# Editing a minibinder against an ACT domain-containing protein

The target is an ACT domain-containing protein from Phycisphaerae.

Target sequence: MAEWTSVSEFTVSLPDTPGQLASFAARLRKGDIQLKMLEVRSMDMPHSRLTCIPENAEELRMFLRSSDLHYVEREAALLIDDAGHGSFTKTLEEIAAAGINLQTLRGVRLDDGVGYIIRPHECDRDEFNRSIAKA

Starting binder: NVEILEAYEDPNGNWVATVRLNGKIYKAFVKFDKGERDWDFKFRDESGKEVEFSEEEVEEVKKAFKDALQ

Predicted complex (target, then binder):
């Protein structure tokens, strides 16, 4: 059965220059900061946009503060669908039927299922939260 | 000359941001006004005292906030 959980999604801007991502990753490793997800998008110069979902939000938050990195922290929903069954598809159909806009949707196939990370558009946050609570 | 240093969403969907405006640090309490379909801001200084900014300053912070959310 699919199970929704709340996760903390951090968005961080780094200079879009060679080595900045590697330096960030090295510092995360030195601080033993574990991530569930990392996404990097190159923005129009001069910055890259990193999106991180940590195992421990407080640890990442303190790391970012100590590094003088600017960040935005927001809630996202994680869905793990054990067998890729229609329970996730059914949930997406319900969200679509409610007219809820998604800001982002990411899917990753894992050994024993598919993980999805979903964040609604701000104006639809309350409707989204109600929809995933019913599932 | 506006920077969003930190921003987070609370459990009710309202936001708290730490903002540097013209070199000084403020806290912004932000919520989305569904009627206006835009963000509404209230500011406090470092001591927690409510502060009012000019319309132009608020628009600069709003632009920076929206950009940080992308």
């Amino acid at each position: 059965m699919a199970e929704w959980t709340s996760v903390s999604e951090f968005t961080v801007s780094l200079p879009d220059t060679p080595g900045q991502l590697a330096s960030f990753a090295a510092r995360l490793r030195k601080g033993d900061i574990q991530l569930k997800m990392l996404e990097v998008r190159s923005m129009d110069m001069p910055h890259s946009r990193l999106t991180c979902i940590p195992e421990n939000a407080e640890e990442l938050r303190m790391f970012l503060r100590s590094s003088d990195l600017h960040y935005v922290e927001r809630e996202a929903a994680l869905l793990i669908d054990d067998a890729g069954h229609g329970s996730f598809t059914k949930t997406l159909e319900e969200i679509a039927a409610a007219g809820i806009n998604l800001q982002t949707l990411r899917g990753v196939r894992l050994d024993d299922g598919v993980g999805y990370i979903i964040r609604p558009h701000e104006c639809d946050r309350d409707e989204f939260n109600r929809s995933i609570a019913k599932a | 000359n506006v920077e969003i240093l930190e921003a987070y969403e609370d459990p009710n969907g309202n936001w708290v941001a730490t903002v540097r405006l013209n070199g000084k640090i403020y806290k912004a309490f932000v919520k989305f006004d569904k009627g206006e379909r835009d963000w509404d801001f209230k500011f406090r200084d470092e001591s927690g005292k409510e502060v009012e900014f000019s319309e132009e300053e608020v628009e600069e912070v709003k632009k920076a906030f929206k950009d940080a959310l992308q």

All structures and binding outcomes here are computed predictions, not measurements.

## K to F at position 34, A to Y at position 68

Q: Binder loop residue K34 forms a salt bridge with target D126, and helix residue A68 grazes target T11, R49, V72 and R74. Does this variant bind better or worse than our template, the starting design?

A: Predicted binding is far worse, so the template stays. No reliable pose emerges, and we cannot separate the lost charge from the added bulk.

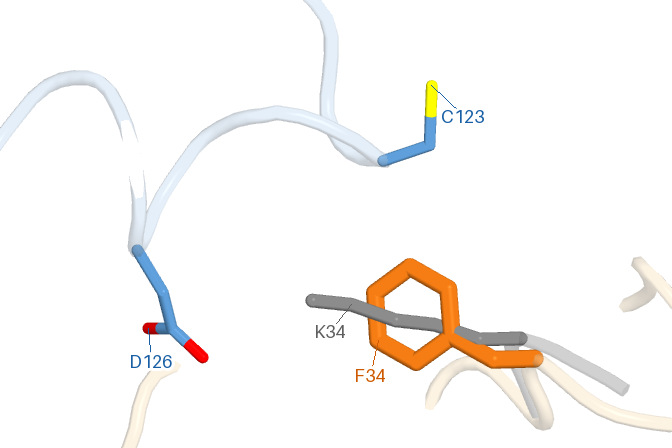
K to F at position 34, overlaid on the earlier pose near target C123 and D126, with the old side chain gray, the new orange and the target blue. Each close-up shows one of several predicted models, with close polar atoms joined by dashes; the description keeps to bonds found in a majority of the models.

## A to G at position 68

Q: This step removes the binder's lightly touching A68 methyl group. Is the result a better or worse binder?

A: A much worse one in prediction, with no settled pose. Glycine may destabilize the helix, where alanine is both small and supportive.

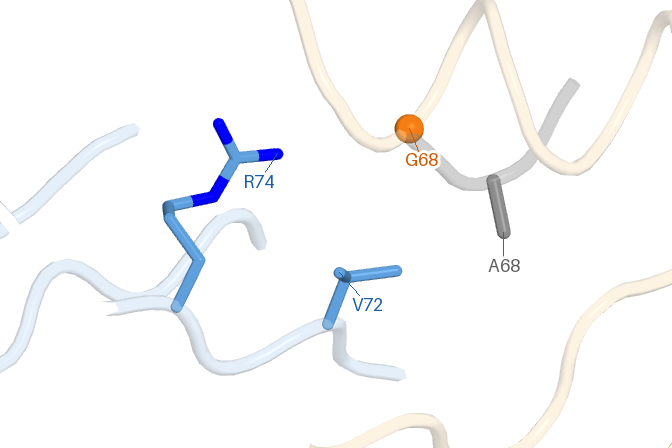
A to G at position 68, near target V72 and R74.

## I to H at position 4, L to K at position 5

Q: On the binder's first strand, I4 brushes target H70, while L5 rests against it and pairs backbones with target Y71. Does the binder become less sticky?

A: Yes, it is predicted to be far less sticky, and its placement is uncertain. Losing two hydrophobic side chains may unsettle the strand.

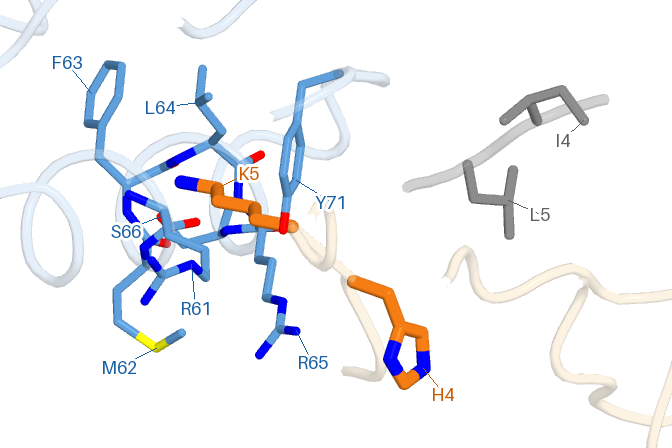
I to H at position 4 and L to K at position 5, overlaid on the earlier pose near target R61 through S66 and Y71.

## L to F at position 69

Q: Binder helix residue L69 lies against target R74 and hydrogen-bonds to it through the backbone. Does phenylalanine favor binding or disfavor it?

A: It strongly disfavors predicted binding, leaving no dependable pose. The rigid ring is probably too bulky here.

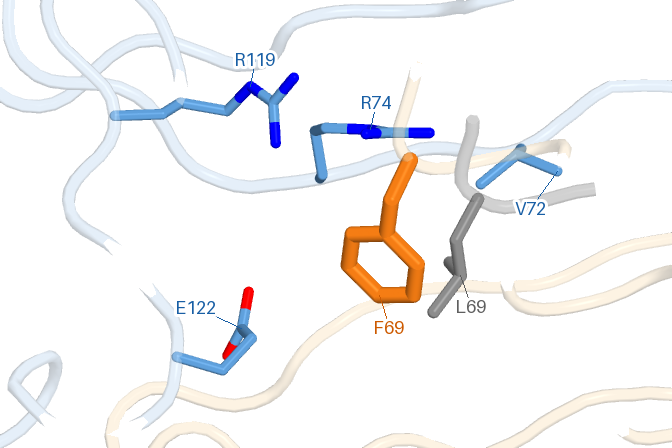
L to F at position 69, near target V72, R74, R119 and E122.

## E to D at position 3, L to F at position 5

Q: Binder strand residues E3 and L5 both touch target H70. Would this variant lose grip?

A: No, its modelled grip is about the same, and the template stands. D3 loses steady contact, but F5 keeps leucine's contacts and binder I4 gains a backbone hydrogen bond to H70, perhaps compensating.

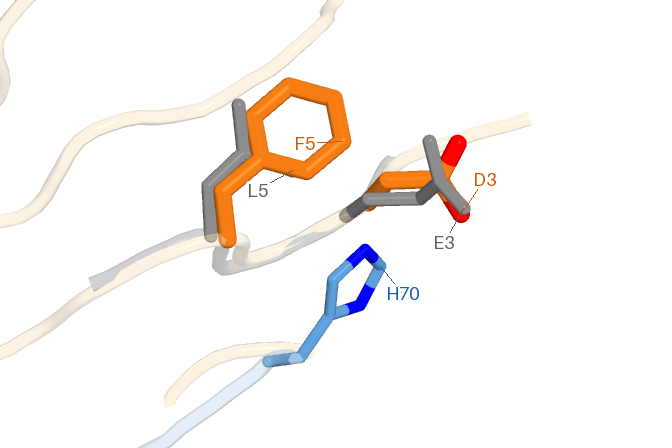
E to D at position 3 and L to F at position 5, beside target H70.

## E to M at position 9, F to L at position 32

Q: Binder E9, on the first strand, pairs backbones with target E73 and salt-bridges target R125, near the like-charged E122. Binder F32, on the third, touches target C123. How does engagement change?

A: Predicted engagement weakens sharply. Without a trustworthy pose, contacts cannot show which edit is responsible.

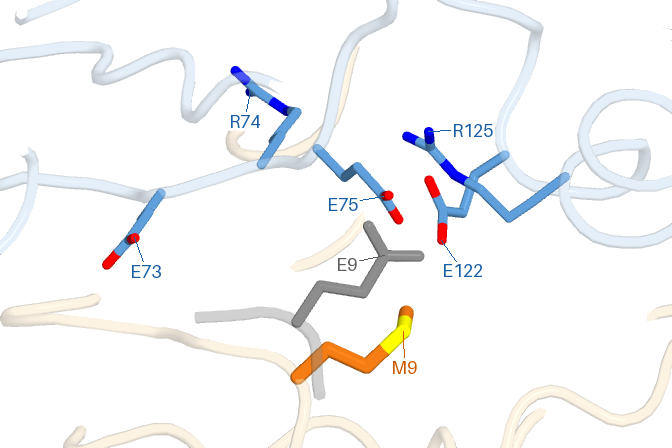
E to M at position 9, near target E73, E122 and R125.

## Y to K at position 8

Q: Binder strand residue Y8 leans on target E73. Does lysine bind better or worse?

A: Better; predicted binding improves, and this becomes the template. K8 still touches E73, and binder P11 gains a backbone hydrogen bond to target N129. A positive charge may suit the acidic E73, despite target R61 nearby.

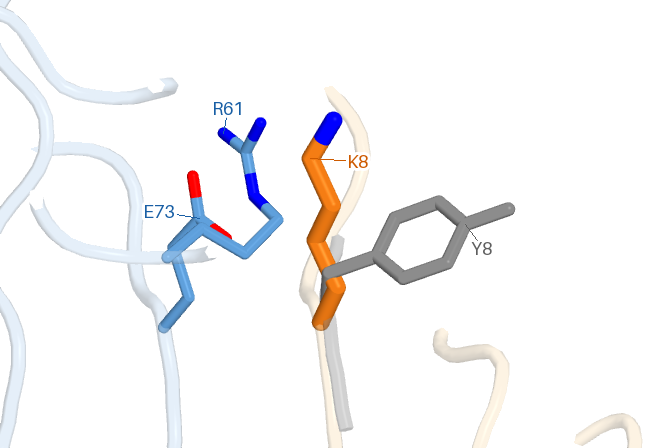
Y to K at position 8, near target R61 and E73.

## L to S at position 5

Q: Binder L5 contacts target H70 and Y71. Does a small polar residue make a better or worse binder?

A: Neither; the prediction stays comparable, so L5 remains. S5 keeps both contacts, suggesting that backbone pairing matters more here than side-chain size.

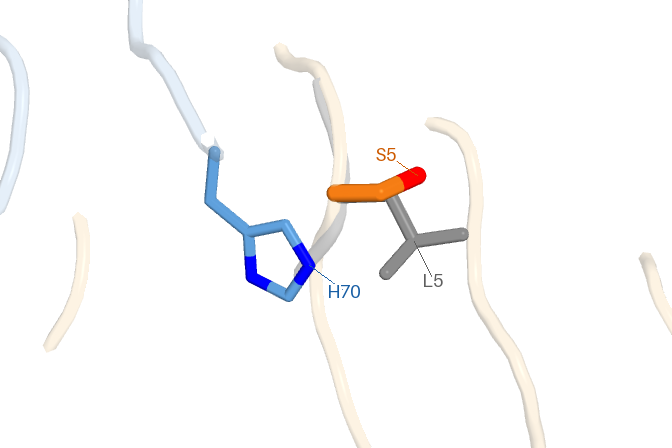
L to S at position 5, beside target H70.

## E to R at position 9, D to R at position 40

Q: Binder E9 bonds with target E73, E75 and R125, while D40, on the binder's fourth strand, has no stable partner. Does reversing both charges make it less sticky?

A: No, it is predicted to be about equally sticky, and neither edit is kept. R9 retains the backbone pairing and salt-bridges target E122 instead, possibly offsetting repulsion from R125. R40 stays unengaged.

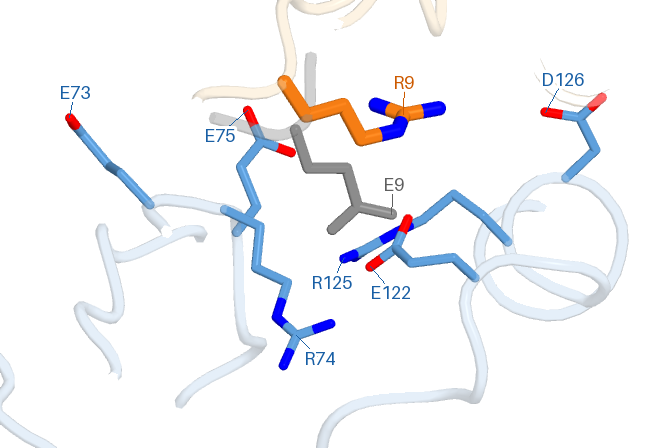
E to R at position 9, near target E73, E122 and R125.

## E to T at position 6, D to E at position 67

Q: Binder strand residue E6 touches target Y71 and salt-bridges target R65. The backbone of binder helix residue D67 bonds to target R49. Do these edits favor binding or disfavor it?

A: Neither, the prediction suggests, so the template holds. T6 keeps only Y71, and E67 keeps the backbone bond. The R65 bridge seems dispensable.

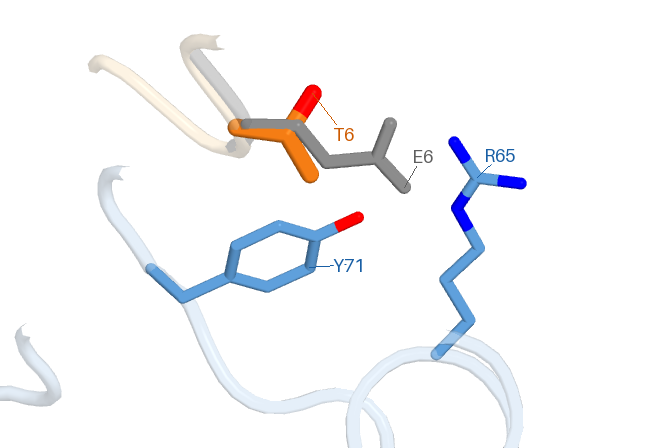
E to T at position 6, near target R65 and Y71.

## E to L at position 6, K to Y at position 8

Q: Binder E6 meets target R65 and Y71, and binder K8 meets target E73. Would this variant lose grip?

A: Yes, its predicted grip loosens greatly, with no convincing pose. The starting design docks with Y8, which implicates L6; position 6 may need some polarity.

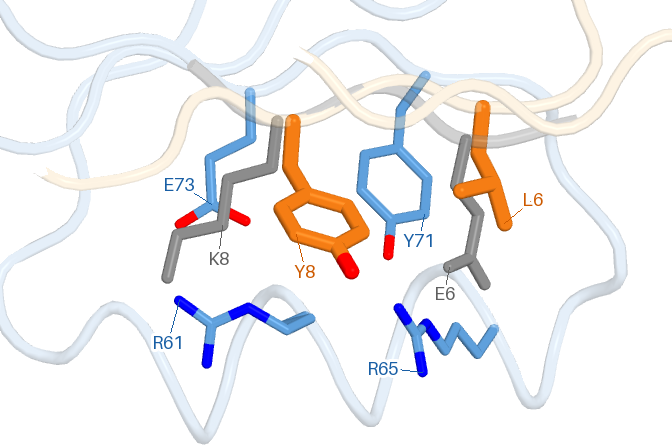
E to L at position 6 and K to Y at position 8, near target R61, R65, Y71 and E73.

## K to R at position 8, A to M at position 68

Q: Binder K8 touches target E73, and the backbone of binder A68 now bonds to target R49. How would larger residues change engagement?

A: Computed engagement weakens greatly, although R8 salt-bridges E73. M68 trades R49 for target V72, binder L69 stops resting on target R74, and binder Q70 loses its bond to target R41. Methionine may displace the helix end, though this step does not isolate it.

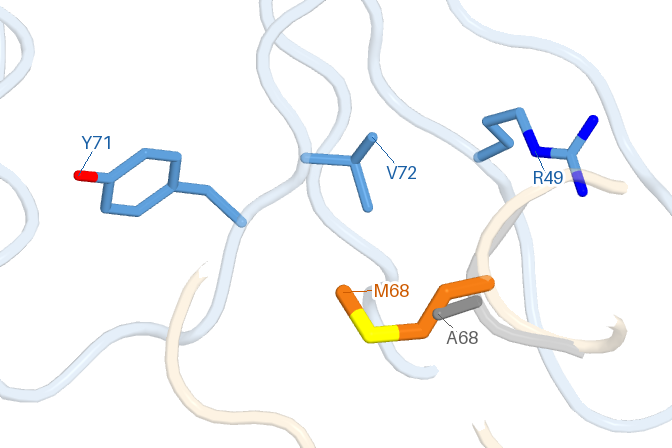
A to M at position 68, near target R49, Y71 and V72.

## W to Y at position 15, K to R at position 62

Q: W15, on the binder's second strand, sits against target V72 and R74. Binder helix residue K62 makes no lasting contact. Does this variant bind better or worse?

A: Better in prediction, and both edits enter the template. Y15 touches R74 and hydrogen-bonds to target E122, while R62 has no steady partner. The new hydroxyl is a plausible cause, but the edits are not tested apart.

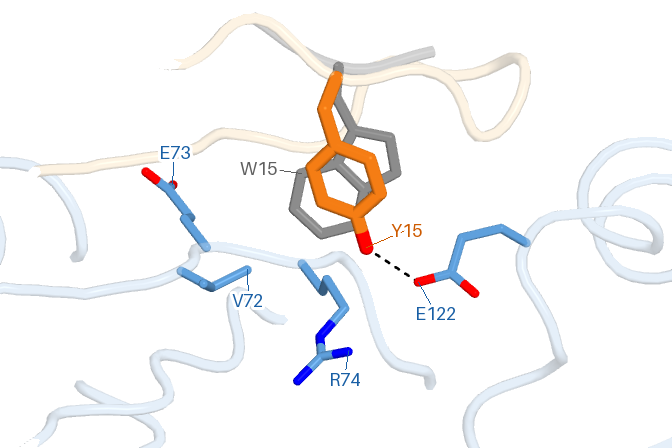
W to Y at position 15, near target V72, R74 and E122.

## E to H at position 6, Y to E at position 15

Q: Binder E6 bonds with target R65 and Y71, and binder Y15 contacts target R74 and E122. Is this a better or worse binder?

A: A far worse one, as modelled. H6 touches both partners without bonding, E15 disengages, and the salt bridges from binder E9 and D67 vanish. Replacing a ring with an acid near E122 probably contributes.

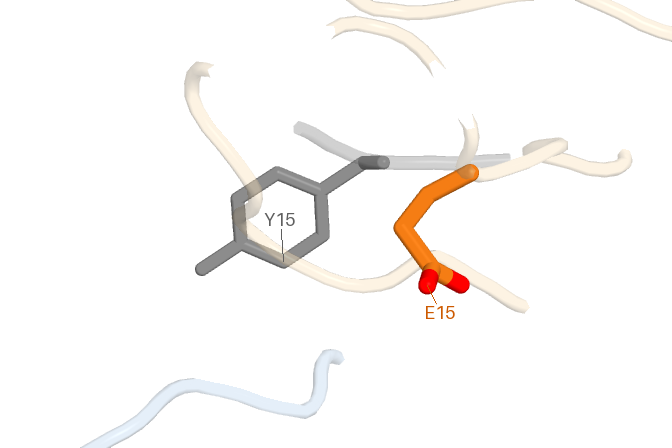
Y to E at position 15, with the old binder overlaid on the new pose and no target residue near enough to draw.

## E to A at position 9, L to N at position 69

Q: Binder E9 touches target R74 and bonds with target E73, E75 and R125. Binder L69 contacts target V72 and R74. Does the binder become less sticky?

A: No, expected stickiness is similar, and the template is unchanged. A9 retains backbone pairing, and N69 touches V72 and hydrogen-bonds to R74. These contacts may suffice, even with binder Y15 losing its bond to target E122.

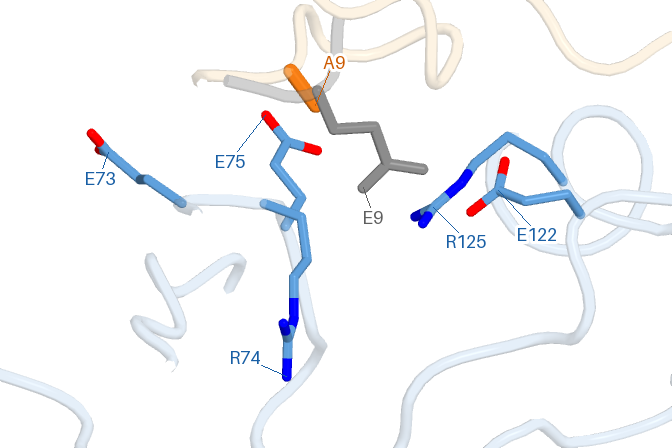
E to A at position 9, near target E73, R74 and R125.

## N to H at position 12, A to V at position 17

Q: Binder loop residue N12 skims target E122, R125 and D126, while A17, on the binder's second strand, has no regular contact. Do these edits favor binding or disfavor it?

A: They favor predicted binding, and both are kept. H12 rests against D126 and hydrogen-bonds to it, perhaps anchoring the loop. V17 stays off the target, though it could help indirectly.

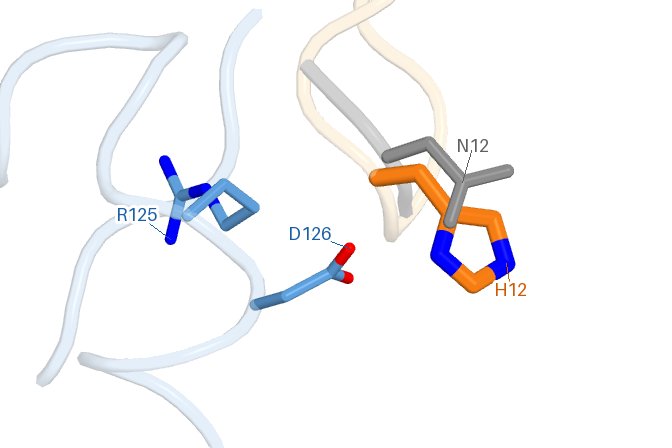
N to H at position 12, near target R125 and D126.

## What the target wants

The best design, predicted to bind far better than the start, carries K8, H12, Y15, V17 and R62.

Final binder: NVEILEAKEDPHGNYVVTVRLNGKIYKAFVKFDKGERDWDFKFRDESGKEVEFSEEEVEEVRKAFKDALQ

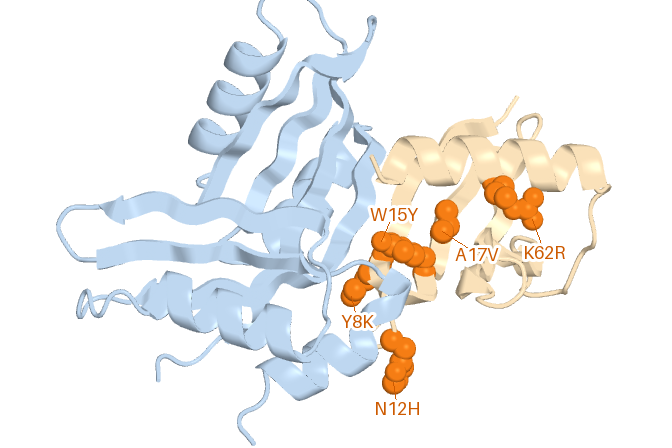
The final complex, with the target pale blue, the binder pale orange and the changed side chains as orange spheres.

The predictions favor a binder strand whose positions 5, 7 and 9 pair backbones with target Y71 and E73. Side chains there have some freedom: L, F or S at 5, and E, R or A at 9. Alongside, they favor E or T at 6 and lysine at 8, beside target E73. Paired edits point to hydrogen-bonding rings at 12 and 15, facing target D126 and E122. At the helix end, near target R49, V72 and R74, they favor alanine at 68 and a moderately sized L or N at 69.

The predictions argue against binder G68, F69 and L6. Bulk at 68, acid at 15, H4 with K5, and M9 with L32 also look risky, although that evidence comes only from combined edits.